Biochemist: A binder has to displace water from a protein's oily patches without stranding its charges. How does a nanobody manage that on a site mixing aromatic, acidic and basic side chains, as in this winged helix-turn-helix domain-containing protein from an Altiarchaeales archaeon?

The target sequence: MTYSSSVRDKIFWYIKENPGSCRTEVRDRLGLQNNVSGPAIKELIDRKMVMEGSEKISETTGKSGKALYVASEWQEMLEAQNRLFE

The starting nanobody, numbered sequentially rather than by an antibody scheme: QVQLVESGGGLVQAGGSLRLSCAASGSDVDDLIYGWYRQAPGKQRDFLAVIFSPLYTNYADSVKGRFTISRDNAKNTAYLQMNSLKVEDTAVYYCAARYFGPSKNVYWGQGTQVTVSS

Predicted complex (target, then binder):
Amino acid sequence: MTYSSSVRDKIFWYIKENPGSCRTEVRDRLGLQNNVSGPAIKELIDRKMVMEGSEKISETTGKSGKALYVASEWQEMLEAQNRLFE
Amino acid sequence: QVQLVESGGGLVQAGGSLRLSCAASGSDVDDLIYGWYRQAPGKQRDFLAVIFSPLYTNYADSVKGRFTISRDNAKNTAYLQMNSLKVEDTAVYYCAARYFGPSKNVYWGQGTQVTVSS
Repeated sequence: MTYSSSVRDKIFWYIKENPGSCRTEVRDRLGLQNNVSGPAIKELIDRKMVMEGSEKISETTGKSGKALYVASEWQEMLEAQNRLFE
Repeated sequence: QVQLVESGGGLVQAGGSLRLSCAASGSDVDDLIYGWYRQAPGKQRDFLAVIFSPLYTNYADSVKGRFTISRDNAKNTAYLQMNSLKVEDTAVYYCAARYFGPSKNVYWGQGTQVTVSS
């Protein structure tokens, strides 16, 4: 375990605000190490909070990686607000 | 099956503070999303706040800056910290919870009375 739940939550929020970011962009723009960001992003995908999209070229490394998005069910729930519990 | 129990309500003078608690029990309570609502006599139930994770919350405009939703996952409990209380905040306060994802099951607590006196 090389990351805390607060770091995982920061990554989730970053992806929500910057949809289409790839793993290396998230890592580099948040100033994280691979052994922190990699497992944290994997957990978010495994829990179906984040999904992978098309390949893109990372703006921070120049290498290919998959774009990351908040999963559509989470997007719908975040937008529902006052109707979420109806 | 999930049960929610609110506590912490009571009588408080205007300008005062209260902290409400919502204790969840049952199966799979680790994955709950919590919300707080209130209902004043003769009015519709109003959304106040939702917490998706410790770092992701949202609030009704009417309570932004005065109310804070939080959660303690070790205790399966959500909280509503209410500061700078006004007479207009008098209501029964309800905790709601649901799972993230496709399930539409929503659970409600019984409510706790908050009365703000001038």

Structural biologist: Every structure and outcome here is a computed prediction, untested by experiment. The starting nanobody has no reliable placement on the target. Each mutant carries one replacement in the binder and is compared with the parent sequence, meaning the best design so far.

Biochemist: How would G35M, in CDR1, change engagement with the target?

Structural biologist: It is predicted to weaken it. Neither the glycine nor the methionine version docks convincingly, so the comparison is uncertain and contacts cannot explain it. Gly35 stays.

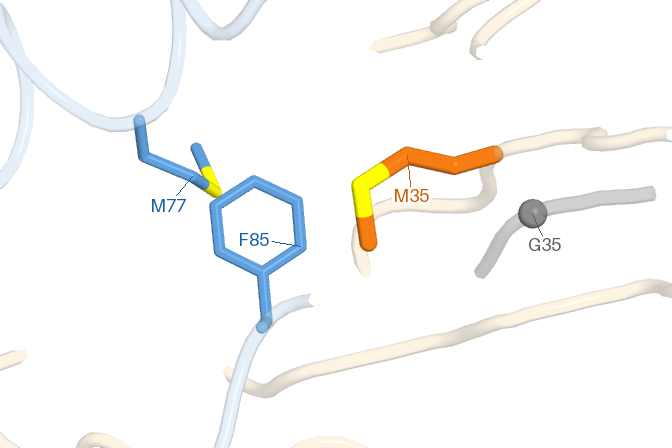
G35M with the target's Met77 and Phe85; close-ups show the old side chain in gray, the new in orange and target residues in blue. These views use one predicted model apiece and draw its polar contacts as dashes; some don't hold up in repeat predictions, and the text doesn't count them.

Biochemist: After Y56R, in CDR2, does the binder attach better?

Structural biologist: Yes, in the prediction, and this becomes the parent sequence. A defined complex emerges, with Arg56 lying against the target's Trp13 and forming a salt bridge with its Glu17. Arginine's flat, positive tip suits a ring beside an acid, whereas tyrosine lacks the charge.

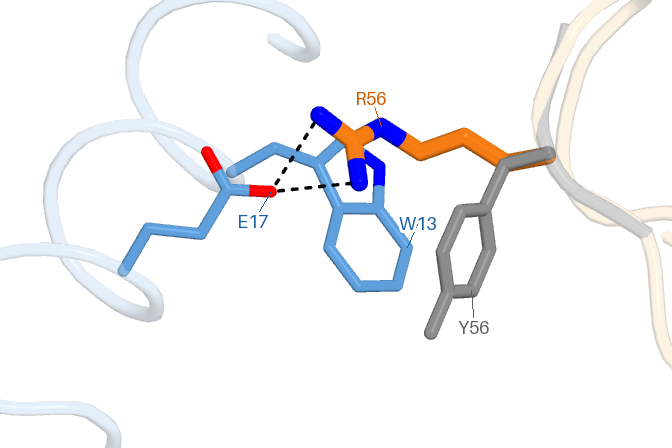
Y56R with the target's Trp13 and Glu17, the old binder superimposed on the new pose.

Biochemist: A96Y, in CDR3: gain, loss, or wash?

Structural biologist: A large predicted loss. Ala96 touches the target's Phe85, and with tyrosine the docking becomes unreliable. There is probably room for a methyl group but not another ring.

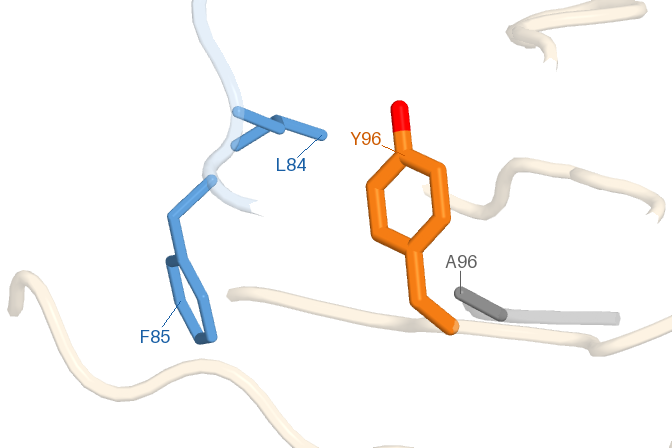
A96Y with the target's Leu84 and Phe85.

Biochemist: I only want mutants that improve binding. Does R98Y, in CDR3, qualify?

Structural biologist: No, predicted binding drops sharply. Arg98 rests against the target's Leu84 and Phe85 and hydrogen-bonds to the Leu84 backbone. The mutant finds no dependable pose, perhaps because a rigid tyrosine cannot reproduce that flexible reach.

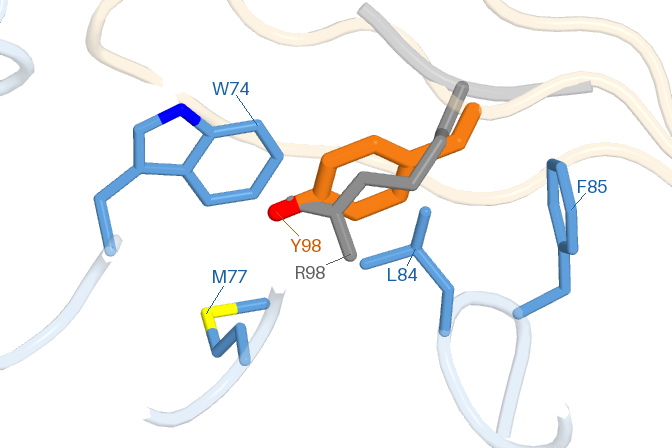
R98Y with the target's Trp74, Met77, Leu84 and Phe85, the mutant superimposed on the earlier pose.

Biochemist: What does R56G do to engagement?

Structural biologist: It greatly weakens modelled engagement. Glycine has no side chain to meet the target's Trp13 or Glu17, and the binder's placement turns uncertain. Arg56 stays.

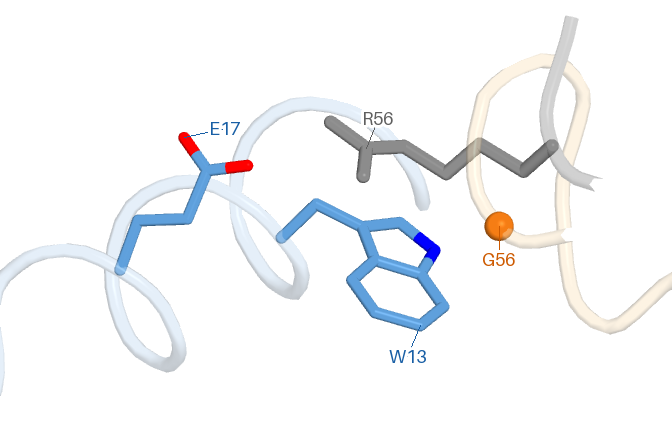
R56G with the target's Trp13 and Glu17.

Biochemist: Does the binder hold on better after P54T, in CDR2?

Structural biologist: Yes, it is predicted to, so we carry it forward. Proline makes no consistent contact, while Thr54 meets the target's Asp9, Lys10 and Trp13. The binder's Ser53 also gains a hydrogen bond to that aspartate. Removing proline's constraint may let the loop settle against the helix.

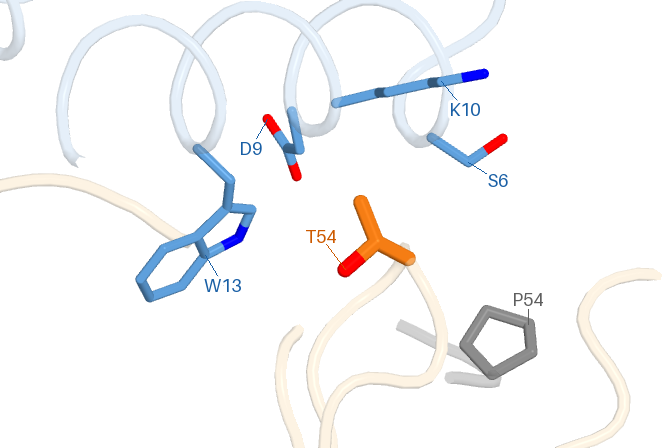
P54T with the target's Ser6, Asp9, Lys10 and Trp13, the old binder superimposed on the new pose.

Biochemist: Is F52N, in CDR2, a gain, a loss, or a wash?

Structural biologist: A heavy computed loss. Phe52 nestles among the target's Trp13, Leu78, Gln81 and Leu84. With asparagine no convincing complex forms, plausibly because a small amide fills this largely oily hollow poorly.

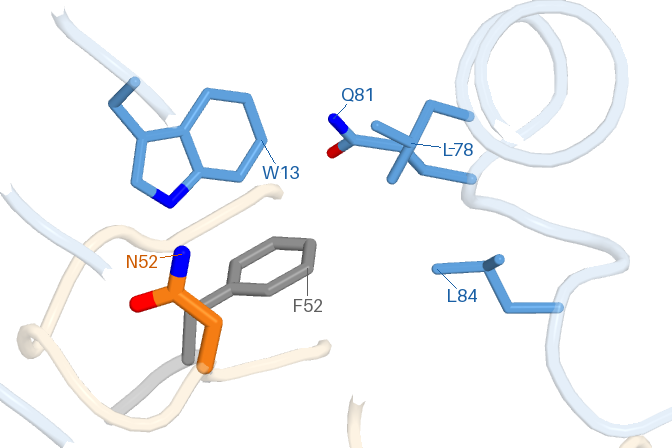
F52N with the target's Trp13, Leu78, Gln81 and Leu84, the mutant superimposed on the earlier pose.

Biochemist: Does F100D, in CDR3, qualify as an improvement?

Structural biologist: No, expected binding falls steeply. Phe100 sits against the target's Asp9, Phe12, Trp13, Met49 and Trp74, and its backbone hydrogen-bonds to the target's Arg47. The mutant has no trustworthy pose. Aspartate would bring negative charge into an aromatic pocket already bordered by an acid.

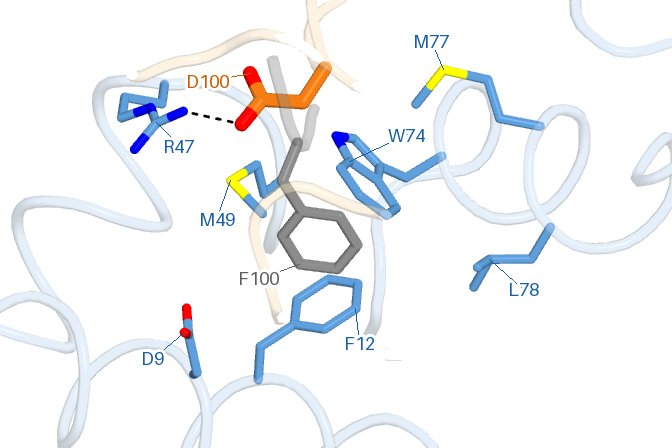
F100D with target residues including Asp9, Phe12, Arg47, Met49 and Trp74.

Biochemist: How would S53T, in CDR2, affect engagement?

Structural biologist: It strengthens predicted engagement and joins the parent sequence. Like serine, threonine touches the target's Ser6 and hydrogen-bonds to its Asp9. The binder's Thr54 now reaches Ser6 too. The extra methyl may steady the loop while preserving the hydroxyl.

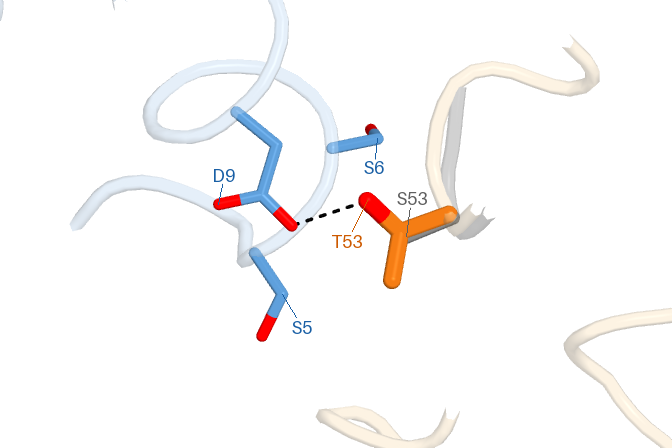
S53T with the target's Ser5, Ser6 and Asp9.

Biochemist: Is attachment better after G101T, in CDR3?

Structural biologist: No, it is predicted to be far poorer. Gly101 only grazes the target's Arg47, Met49 and Trp74. Threonine presses against Arg47 and Met49, and the binder's Pro102 also gains contact with Met49. But the target's Arg47 loses both its salt bridge with the binder's Asp31 and its hydrogen bond with the Phe100 backbone. The added bulk seems to cost more than it supplies.

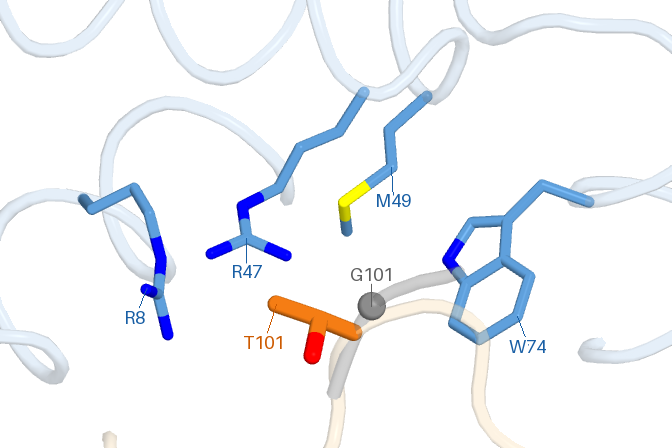
G101T with the target's Arg8, Arg47, Met49 and Trp74.

Biochemist: R56L: gain, loss, or wash?

Structural biologist: A large predicted loss, with no settled pose. Leucine could in principle cover the target's Trp13, but cannot pair with its Glu17, suggesting that hydrophobic contact alone is insufficient.

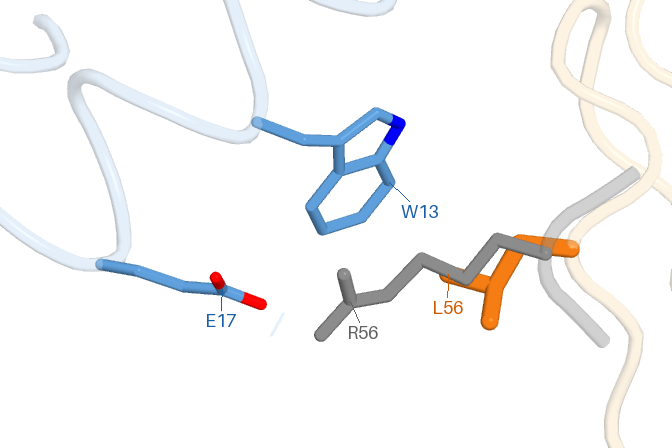
R56L with the target's Trp13 and Glu17.

Biochemist: Does F52L make the cut?

Structural biologist: No, modelled binding is much weaker. Phenylalanine contacts the target's Trp13, Leu78 and Leu84, while the leucine mutant docks unreliably. Together with asparagine, this suggests the hollow needs the ring's size and shape as well as its oiliness.

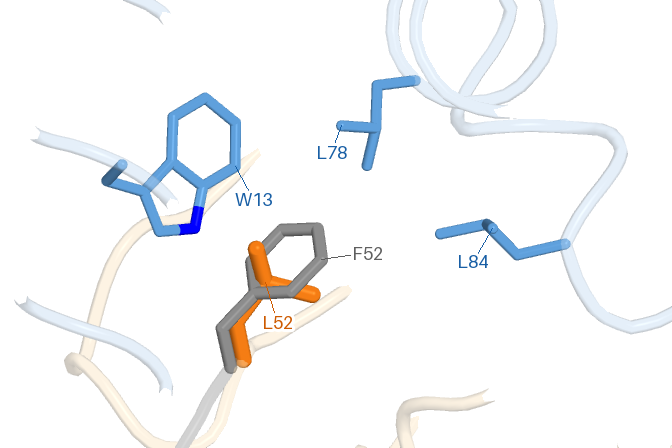
F52L with the target's Trp13, Leu78 and Leu84.

Biochemist: How would Y34L, in CDR1, alter engagement?

Structural biologist: Predicted engagement is about unchanged. Either side chain merely brushes the target's Phe85, so little appears to depend on the ring. The parent sequence keeps Tyr34.

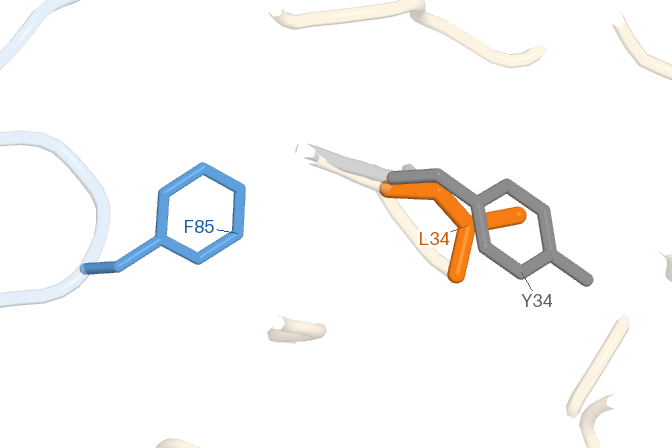
Y34L with the target's Phe85.

Biochemist: Does the binder attach better with Y59T, in CDR2?

Structural biologist: Yes, by prediction, and we keep it. Neither residue makes lasting contact with the target, but the binder's neighboring Asn58 gains a hydrogen bond to the target's Gln81. The benefit is probably indirect, through a local adjustment.

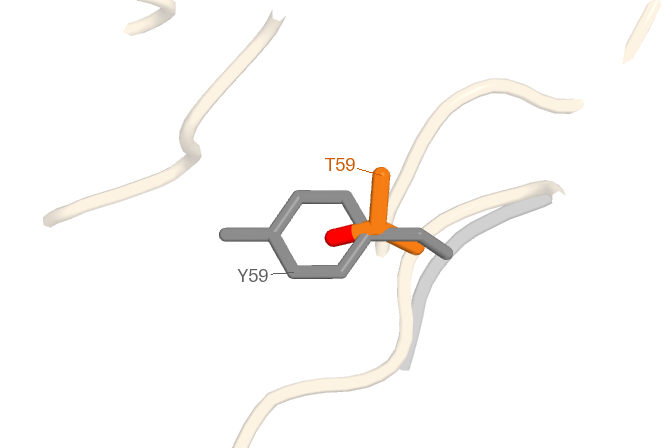
Y59T, with no target residue near enough to draw.

Biochemist: Gain, loss, or wash for P102T, in CDR3?

Structural biologist: A steep computed loss. Proline and threonine both lie against the target's Arg47, so contacts do not explain it. Proline's rigidity may help shape the loop.

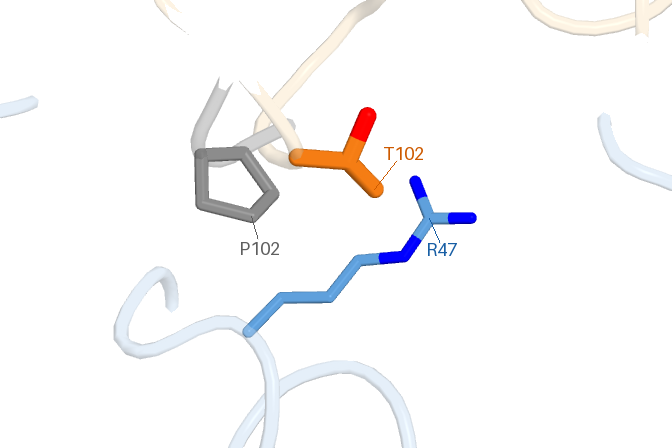
P102T with the target's Arg47.

Biochemist: Does K104R, in CDR3, qualify?

Structural biologist: No, predicted binding is essentially flat. Lysine has no persistent partner, while arginine forms a salt bridge with the target's Glu73. Such a pair may barely repay the cost of shedding water. Lys104 stays.

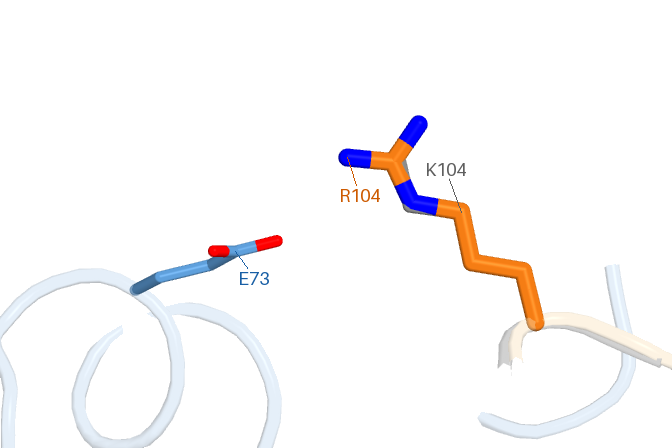
K104R with the target's Glu73.

Biochemist: What does V50A, in CDR2, do to engagement?

Structural biologist: It is predicted to weaken it greatly. Alanine still touches the target's Phe85, as valine does. However, the binder's Thr53 loses the target's Ser6, and its Asn58 loses the hydrogen bond to the target's Gln81. Valine's bulk may brace the whole loop.

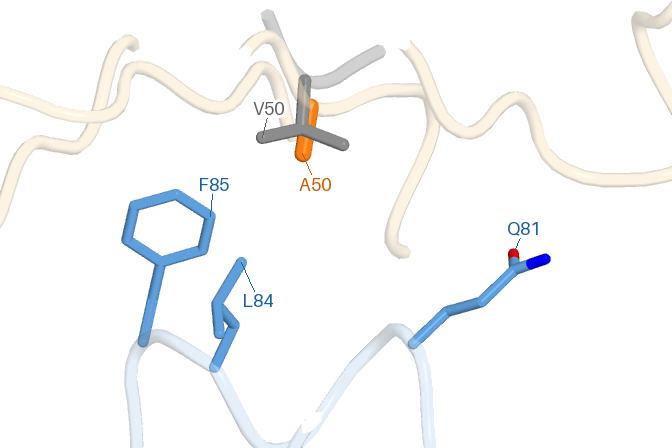
V50A with the target's Gln81, Leu84 and Phe85.

Biochemist: Does P102Y give better attachment?

Structural biologist: No, modelled attachment is much worse. Tyrosine keeps the contact with the target's Arg47, so again contacts offer no explanation. As with threonine, losing proline's backbone constraint is a plausible cause.

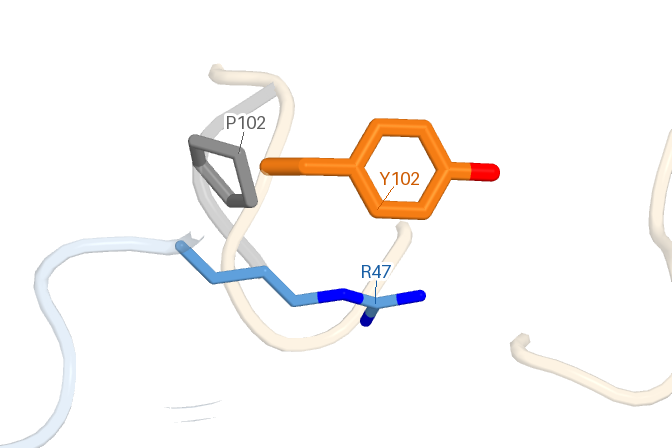
P102Y with the target's Arg47.

Biochemist: And R56Y, restoring the starting residue: gain, loss, or wash?

Structural biologist: A large predicted loss. Without arginine spanning the target's Trp13 and Glu17, the pose becomes uncertain despite the other retained replacements. Glycine, leucine and tyrosine all lack the positive charge, which likely explains their shared outcome.

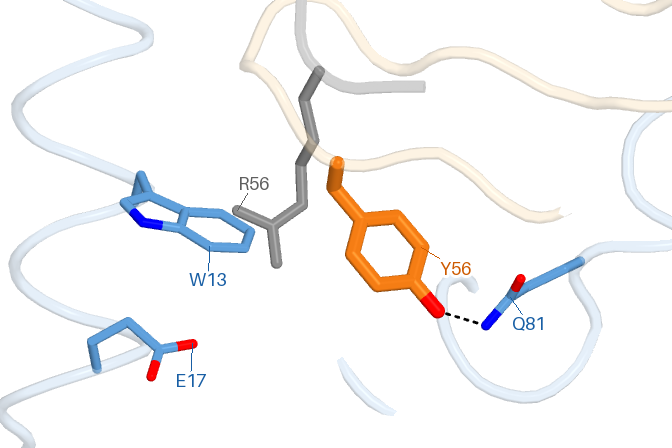
R56Y with the target's Trp13, Glu17 and Gln81.

Biochemist: Which design comes out best overall?

Structural biologist: The one combining Y56R, P54T, S53T and Y59T, all in CDR2. It is predicted to bind far better than the start, with a confidently modelled interface.

Its sequence: QVQLVESGGGLVQAGGSLRLSCAASGSDVDDLIYGWYRQAPGKQRDFLAVIFTTLRTNTADSVKGRFTISRDNAKNTAYLQMNSLKVEDTAVYYCAARYFGPSKNVYWGQGTQVTVSS

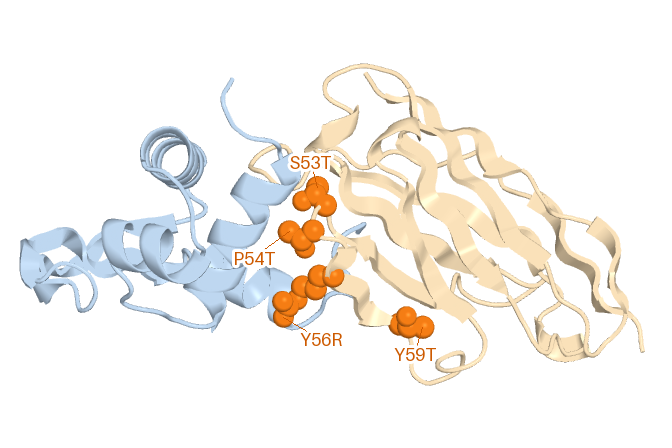
The final complex, with the target pale blue, the binder pale orange and side chains that differ from the start as orange spheres.

Biochemist: So what does this target want from a binder?

Structural biologist: The predictions favor phenylalanines at binder positions 52 and 100, filling hydrophobic hollows around the target's Trp13, and arginine at 56, linking that tryptophan with Glu17. They favor threonines at 53 and 54 against the helix bearing the target's Ser6 and Asp9, and at 59, apparently helping the binder's Asn58 reach the target's Gln81.

Around the target's Phe85, they favor the binder's small Ala96, branched Val50 and long Arg98, which also bonds to the target's backbone. Near the target's Arg47, they favor the binder's Gly101 and Pro102, probably for loop shape. The binder's Asp31 pairs with that arginine and the target's Arg8, though no mutant tests it directly.

They argue against shrinking the phenylalanines or Val50, replacing Arg56, Arg98 or Pro102, and crowding positions 96 or 101. An added contact is no guarantee of a predicted gain, especially if it displaces an existing salt bridge or hydrogen bond.